# Side-chain swaps in a minibinder against a Cenarchaeum oxidoreductase

The target was a Gfo/Idh/MocA family oxidoreductase from an unclassified Cenarchaeum, and the sequence used may represent one domain of the protein. The binding site lay mostly near its C-terminus, on a helix and the loop that follows it. All structures and binding effects described here were computed, and none was measured experimentally.

Target sequence: MRTVLVGVGGWGKNHARVLHDTGTLTAICDADDTLAEQFGAQYKVPYYTDVQNMLYGESFDAAIVATPTKTHFQIGKMLLQSKKHLLLEKPFTYEPAEGRELQSMAKKAGVILTCGYIERFNPAIQTTRNIIQDKTHGDIALLEFHRESNIPVHIKDVGIIHDTAVHDIDTANWLFDQMPQVVFARAGHIRHTHEDFATVMLGYADNRTAILACNWLSPVRSRMFRAALTDAIITGDFITRHVQINDKTAPVTEGEPLKREIDSFLEAIKTNSEPVVTAHQAISVSEIAKAALLSSQRGVPIYLDLR

Starting binder, 68 residues: NEAEIARLEGEIQALIAESIRIIKQLYAVLDSGDPGLAAREAELVRRHRQVVDRIARKQIELARARRQ

In silico complex, binder last:
């Protein structure tokens, strides 16, 4: 599977490494000529500074886009119009309507479209999901997430709900295997011009609930989750990937989440099957994030129809 | 009493559907960025709050009916 990478700065460099190590990296594209040339030379592949020139000059099947979110819609359109399979990094598109347009285009083109909600490939989350699906400990009723860190260096015009909380929204939807019916949120800011702390409640069917708490106010990074089942409490750490059921450590099969994500994307293409993260699921996370911000601004719950 | 529970459940679902319709209209106004729609935005916000308040009151009624 010949795969190109658009965006090699920041997180994108990890995509380049994994694609190279799997023998699938065909070309690199970045608007920064210095970065594009550097990584092209490092991995011995052609480099480009313009997506249209890459489409003209390269023969490839799939693309991964790890550029700033505001660029995802236009770059996605160009790649889908050329019938390329596509992975867009989280949070998919800036506006849900943009995501719906890309979804429609991918369907018409007959190509795979997915989103980089990488925590679905976190070994701790996959282990937790398997425990829930086993049903040995009963049904899941409550999810709790906690994320804290310092503010990311490159954050300018986005708050913590759209940048960070979206991971916990996606994970909650995946672990419950359903979409929330209602959102209520409180958010504010201390150091940033947009929200730099938030608490979001997601209400699912039958009083199932997810609580997401995040802040950019801590010098120490922490990413934790807790799941309450009928007969057990699961606790886990996104970073160390340690998982406990009550007071006992659960075995976790280690693996690099990004490699699992890329392998899953390429497998969906090879088998022409639905990707693990569907476009609908990614668009739904964007809708929930938008509703959470509105809920905080208006002081009311926002009811949802996200099937 | 079962008839009352069913009626309240139906009324709550209708109010939830109305709140969703109002939010869709509100997003259309907010996403447009048209300052000429400020009065419509204010009306939609007011109507939405009223519907949410009615949902809450009906949920209390439903809880009472279920205890009988």
């Amino acid at each position: 599977m010949r795969t190109v990478l658009v965006g090699v700065g920041g997180w994108g460099k990890n995509h380049a490494r994994v694609l190279h190590d799997t023998g699938t990296l065909t070309a690199i594209c970045d608007a920064d000529d210095t970065l594009a040339e550097q990584f092209g030379a490092q991995y011995k592949v052609p480099y480009y500074t313009d997506v249209q020139n890459m489409l003209y000059g390269e023969s490839f099947d799939a693309a991964i886009v790890a550029t700033p979110t505001k660029t995802h819609f236009q770059i996605g359109k160009m790649l889908l119009q050329s019938k390329k399979h596509l992975l867009l990094e989280k949070p998919f598109t800036y506006e849900p309507a943009e995501g719906r347009e890309l979804q429609s285009m991918a369907k018409k083109a007959g190509v795979i479209l997915t989103c980089g909600y990488i925590e679905r490939f976190n070994p701790a989350i996959q282990t937790t999901r398997n425990i829930i699906q086993d049903k040995t400990h009963g049904d899941i009723a409550l999810l709790e997430f906690h994320r804290e860190s310092n503010i990311p260096v490159h954050i300018k015009d986005v708050g913590i709900i759209h940048d960070t909380a979206v991971h916990d929204i996606d994970t909650a939807n995946w672990l419950f295997d359903q979409m929330p019916q209602v959102v209520f949120a409180r958010a504010g800011h201390i150091r940033h011009t947009h929200e730099d702390f938030a608490t979001v409640m997601l209400g699912y069917a039958d009083n199932r609930t997810a609580i997401l708490a995040c802040n950019w106010l801590s010098p120490v990074r922490s990413r934790m989750f807790r799941a309450a089942l009928t007969d057990a409490i699961i606790t886990g750490d996104f970073i160390t990937r340690h998982v406990q059921i009550n007071d006992k450590t659960a075995p976790v099969t280690e693996g690099e989440p990004l490699k699992r994500e890329i392998d899953s994307f390429l497998e969906a293409i090879k088998t022409n099957s639905e990707p693990v993260v569907t476009a609908h699921q990614a668009i739904s996370v964007s809708e929930i994030a938008k509703a959470a911000l509105l809920s905080s601004q208006r002081g009311v719950p926002i009811y949802l129809d996200l099937r | 009493n079962e008839a009352e529970i069913a009626r309240l459940e139906g009324e709550i679902q209708a109010l939830i559907a109305e709140s969703i319709r109002i939010i869709k209209q509100l997003y259309a106004v907010l996403d447009s960025g048209d300052p000429g729609l400020a009065a419509r935005e204010a009306e939609l916000v007011r109507r939405h709050r009223q519907v949410v308040d009615r949902i809450a009151r009906k949920q209390i009624e439903l809880a009472r009916a279920r205890r009988q």

The site comprised target K290, A291, L294 and R298 on the helix, the loop from V300 to D305, and E95 from a separate loop. Two binder helices faced it, with I16, I20, I23, L26, Y27 and D31 on the first and E41, V45, R49, V52 and I55 on the second. Each variant carried one swap and was compared with the current lead, initially the starting design.

## 1. R to M at position 49

Binder R49, on the second helix, formed a hydrogen bond to the backbone of target R298. With methionine in its place, the variant was predicted to bind worse. M49 rested against target V300 but could not donate a hydrogen bond, and the nonpolar contact apparently did not make up for that loss.

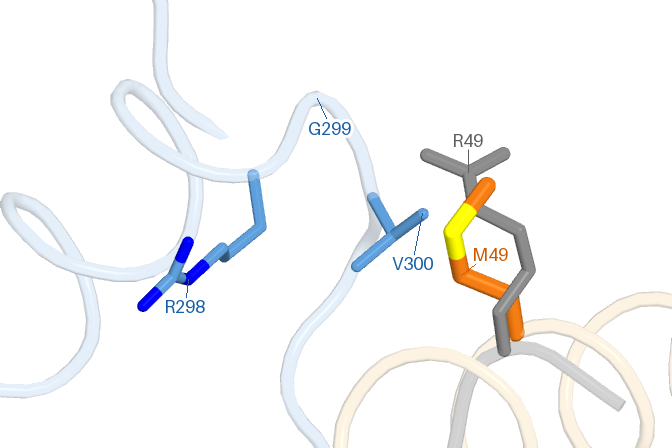
R to M at binder position 49, with the old side chain in gray, the new one in orange, and target R298, G299 and V300 in blue. Dashes in these pictures mark polar contacts in a single prediction; a bond that most other predictions lack is treated as absent in the text.

## 2. D to Q at position 31

On the first helix, binder D31 made a salt bridge with target K290 while lying close to the like-charged target E95. The swap to glutamine ranked far lower, and the binder could no longer be placed reliably. A neutral amide removes both the attraction and the repulsion, so the attraction to K290 probably mattered more.

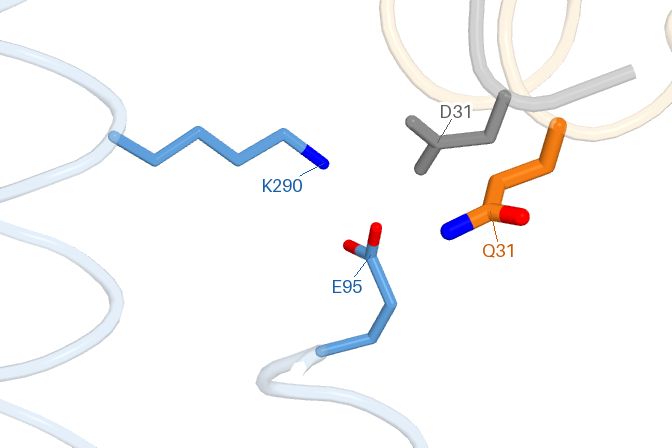
D to Q at position 31 near target E95 and K290, with the variant overlaid on the earlier design's pose.

## 3. I to A at position 20

Binder I20, on the first helix, lay against target Y303, L304 and D305. Alanine here was expected to reduce affinity sharply and gave no trustworthy model of the complex. Its methyl group was probably too small to cover this stretch of loop.

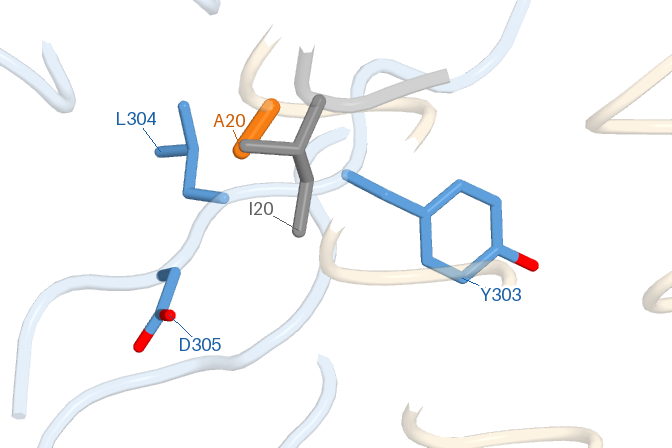
I to A at position 20, beside target Y303, L304 and D305.

## 4. L to D at position 26

Binder L26 made a hydrophobic contact from the first helix to target L294. The aspartate variant ranked about level with the current lead and was not adopted. D26 gave up L294 for a salt bridge with target R298, while binder V45 lost its contact with that arginine. The gain and the losses may have roughly cancelled.

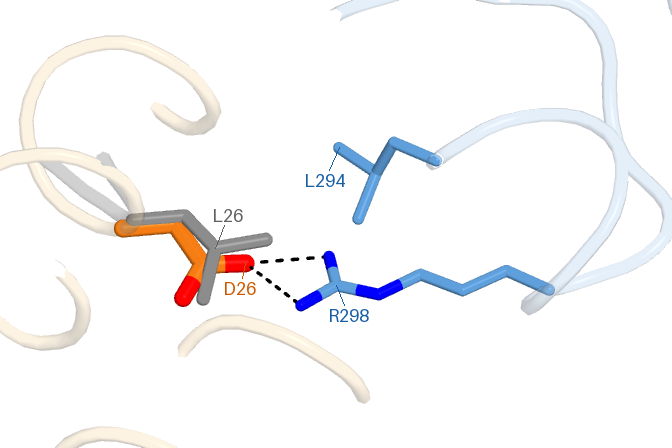
L to D at position 26, shown with target L294 and R298.

## 5. E to D at position 41

From the second helix, binder E41 formed a salt bridge with target R298. Shortening it to aspartate produced a variant predicted to bind far worse, with no dependable binding arrangement. Because the charge was unchanged, the likely problem was reach: aspartate is shorter by one methylene group.

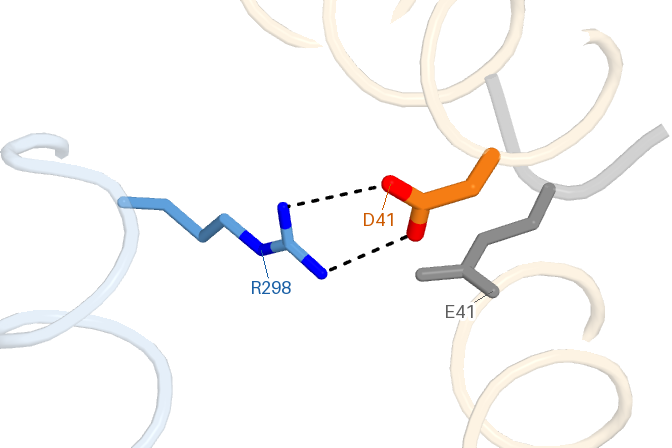
E to D at position 41, with target R298.

## 6. E to F at position 41

Phenylalanine next replaced binder E41, the salt-bridge partner of target R298. This variant also ranked far lower, and its position on the target was uncertain. An aromatic ring can stack against arginine, but here it seemed a poor substitute for a carboxylate at the right distance.

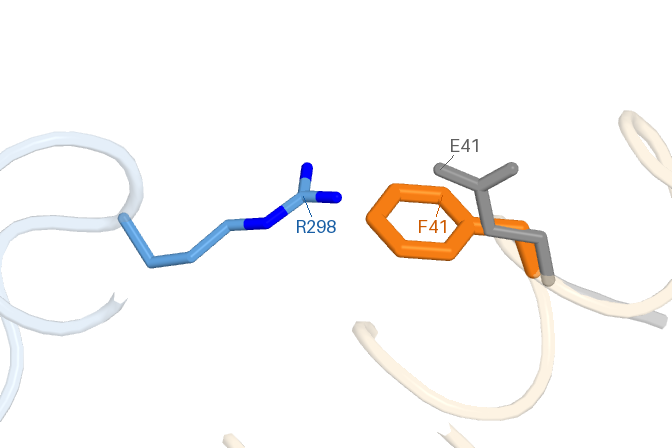
E to F at position 41 near target R298, with the variant superimposed on the earlier design's pose.

## 7. I to P at position 23

Binder I23 sat within the first helix, in contact with target I302. A large drop in affinity was predicted for proline, and no reliable complex emerged. Proline lacks the backbone NH needed for helical hydrogen bonding, so it may have distorted the helix that carried much of the interface.

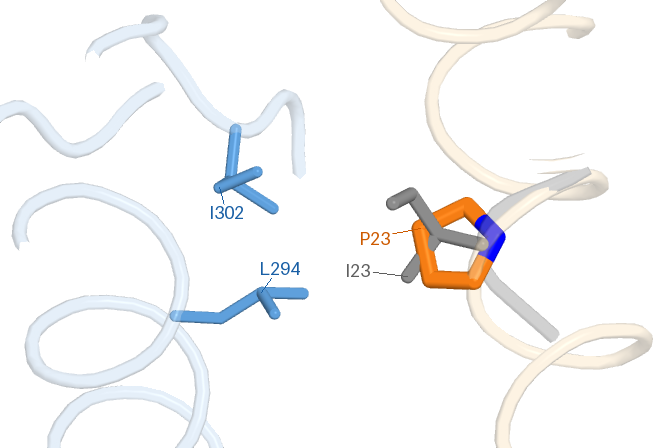
P in place of I at position 23, overlaid on the earlier design's pose with target L294 and I302.

## 8. L to F at position 26

Binder L26, which leaned on target L294, was enlarged to phenylalanine. The variant ranked lower. F26 still touched L294, but the salt bridge between binder E41 and target R298 disappeared. The bulky ring may have disturbed the neighboring arginine, a cost that the smaller leucine and aspartate both avoided.

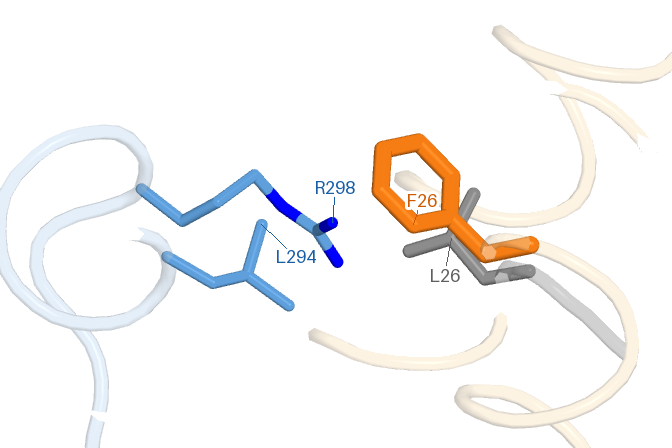
L to F at position 26, alongside target L294 and R298.

## 9. V to D at position 45

Binder V45, one helical turn from E41, made a nonpolar contact with target R298. With aspartate there, the variant was predicted to bind better and became the current lead. D45 formed a salt bridge with R298. A second acid near this arginine plausibly complemented its charge better than valine had, and it left binder L26 available for hydrophobic contact.

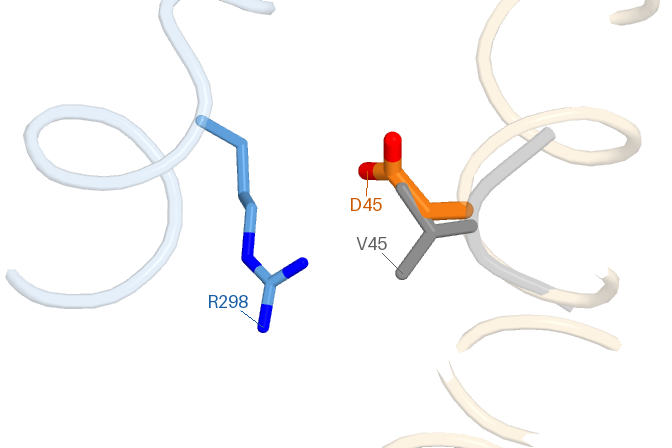
V to D at position 45, next to target R298.

## 10. E to K at position 41

In the current lead, now carrying D45, lysine replaced binder E41, which paired with target R298. The swap was expected to reduce affinity greatly, and the model did not settle on a credible placement. Lysine probably turned attraction into repulsion, and D45 was not enough to compensate.

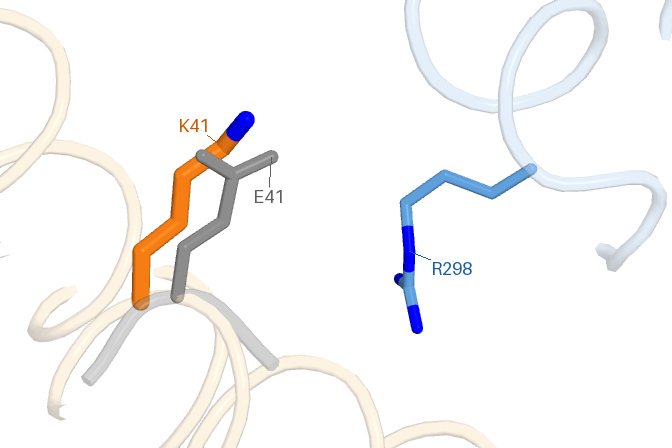
E to K at position 41, drawn with target R298.

## 11. I to M at position 20

Binder I20, spanning target Y303, L304 and D305, was exchanged for methionine. The variant ranked far below the current lead. M20 kept the contacts with L304 and D305 but lost Y303. Hydrophobicity alone thus appeared insufficient, and isoleucine's compact, branched shape may have fitted the loop better than a flexible chain.

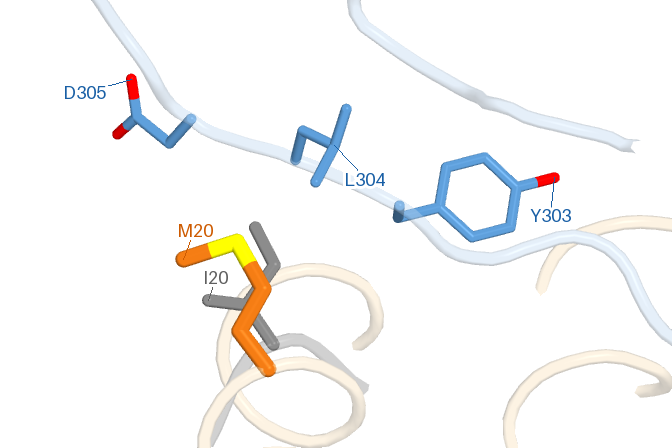
I to M at position 20, against target Y303, L304 and D305.

## 12. L to T at position 30

Binder L30, on the first helix, only grazed target L294 and R298. The threonine variant was predicted to bind worse. T30 retained just a faint contact with R298. Such marginal contacts did not explain the result well, although threonine's weaker preference for helices may have contributed.

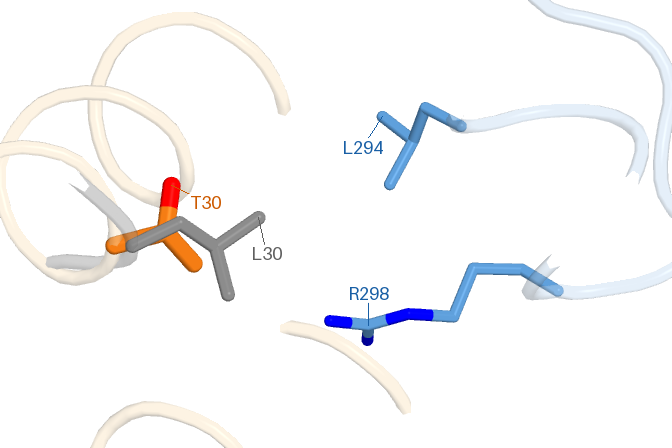
L to T at position 30, near target L294 and R298.

## 13. I to R at position 20

Arginine was placed at binder position 20, where isoleucine contacted target Y303, L304 and D305. Predicted binding was far worse. R20 lay against L304 and D305 and added a salt bridge to D305, but like methionine it missed Y303. The new charge pair apparently could not replace isoleucine's close fit.

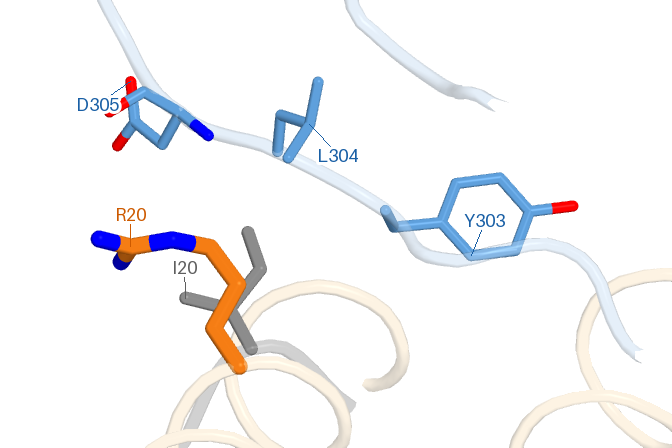
I to R at position 20, with target Y303, L304 and D305.

## 14. I to A at position 20, with D45 present

The alanine swap at binder I20, which covered target Y303, L304 and D305, was repeated in the current lead. It ranked lower, though by less than in the starting design. A20 only brushed Y303 and D305. Elsewhere, binder V52 gained a contact with Y303 and binder L26 lost its contact with target L294, suggesting that the binder shifted around the gap without restoring the fit.

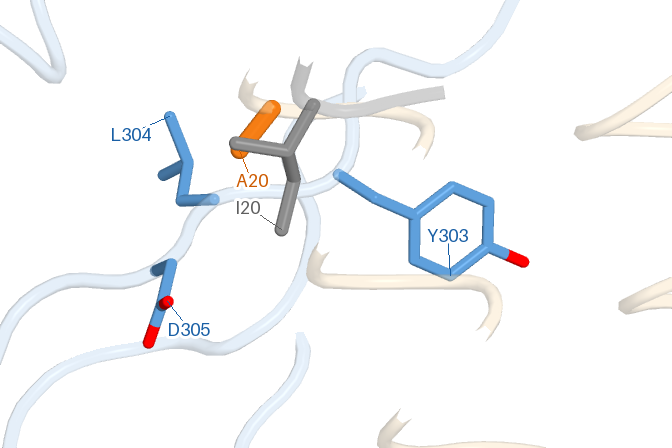
I to A at position 20 in the D45 design, beside target Y303, L304 and D305.

## 15. D to N at position 31

Binder D31, paired with target K290 and close to target E95, was changed to the similarly sized asparagine. This swap was expected to reduce affinity. N31 made only glancing contact with either residue, and the salt bridge was gone. Together with the glutamine result, this suggested that the negative charge was worth keeping despite E95.

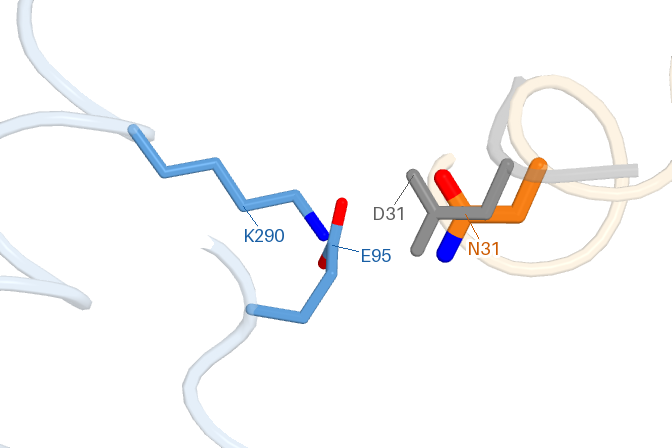
D to N at position 31, shown with target E95 and K290.

## 16. I to V at position 23

Binder I23, resting on target I302, was trimmed to valine. The variant ranked higher and took over as the current lead, with D45 retained. V23 still contacted I302, so the contacts alone did not explain the gain. The smaller branched side chain may have allowed a closer fit while, unlike proline, preserving the helix's hydrogen bonds.

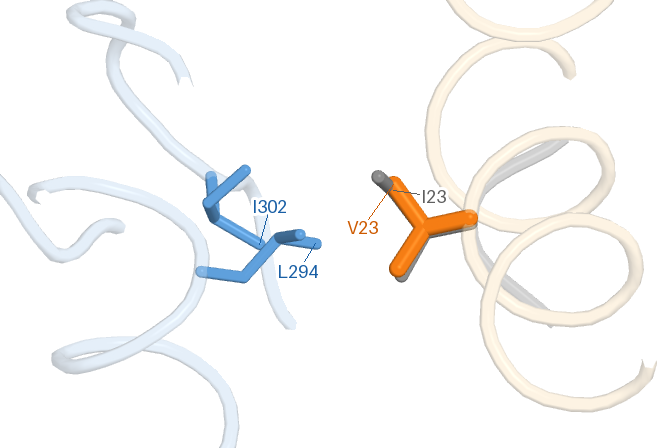
I to V at position 23, with target L294 and I302.

## 17. R to D at position 49

In the lead carrying V23 and D45, aspartate replaced binder R49, the hydrogen-bond donor to the backbone of target R298. The variant was predicted to bind far worse. D49 made only slight contact with target V300, while binder D45 came to rest against R298. Like methionine, aspartate could not supply the hydrogen bond, and its charge may also have been unfavorable so near binder D45.

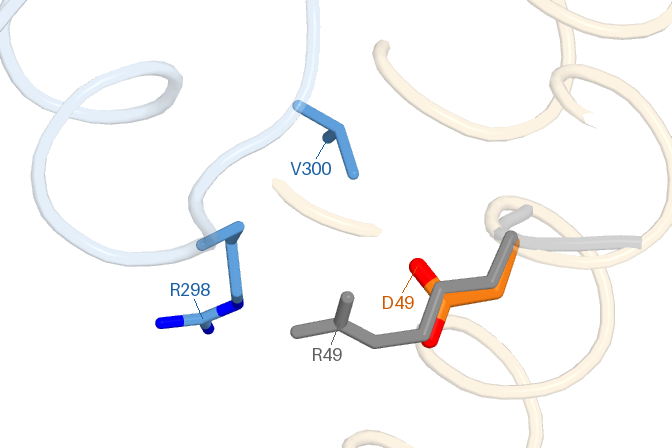
R to D at position 49, near target R298 and V300.

## The final design

The best design combined V to D at position 45 with I to V at position 23. It ranked far higher than the starting design, and its interface was predicted with confidence.

Final binder sequence: NEAEIARLEGEIQALIAESIRIVKQLYAVLDSGDPGLAAREAELDRRHRQVVDRIARKQIELARARRQ

In this model, binder Y27 lay against target K290 and L294 and also formed a hydrogen bond to the backbone of target A291. The salt bridge from binder D45 to target R298 did not appear in the final model, so the reason for that swap's benefit remained tentative.

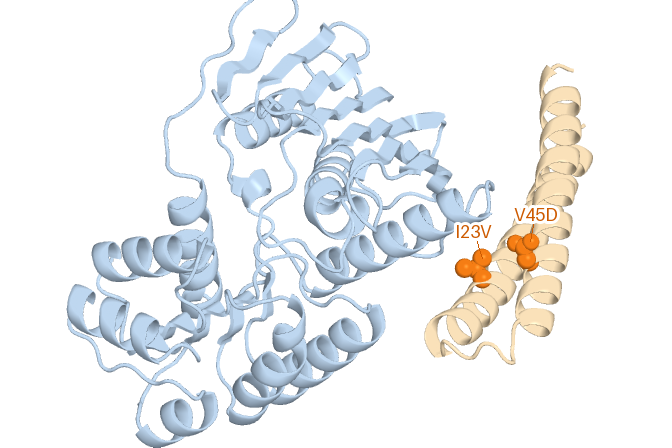
The whole final complex, with the target in pale blue, the binder in pale orange, and side chains that differ from the start as orange spheres.

## What this target wants from a binder

Along the target loop, the predictions favored branched hydrophobic side chains: isoleucine at binder position 20 for target Y303, L304 and D305, and valine at position 23 for target I302. Binder I16 and I55 against Y303, V52 against P301, and Y27 against the target helix completed the packing but were not varied. Leucine was preferred to threonine at position 30 and to phenylalanine at position 26, where aspartate was tolerated.

Around target R298, the predictions favored glutamate at binder position 41 for its charge and reach, aspartate at 45, and arginine at 49 as a hydrogen-bond donor to the backbone. Target K290 was best matched by aspartate at binder position 31.

The changes to avoid, according to the predictions, were shortening, neutralizing or reversing the acid at 41, neutralizing 31, removing the donor at 49, placing proline at 23, adding bulk at 26, and putting a very small or long, flexible side chain at 20. A new salt bridge did not by itself improve the ranking when it came at the expense of existing packing.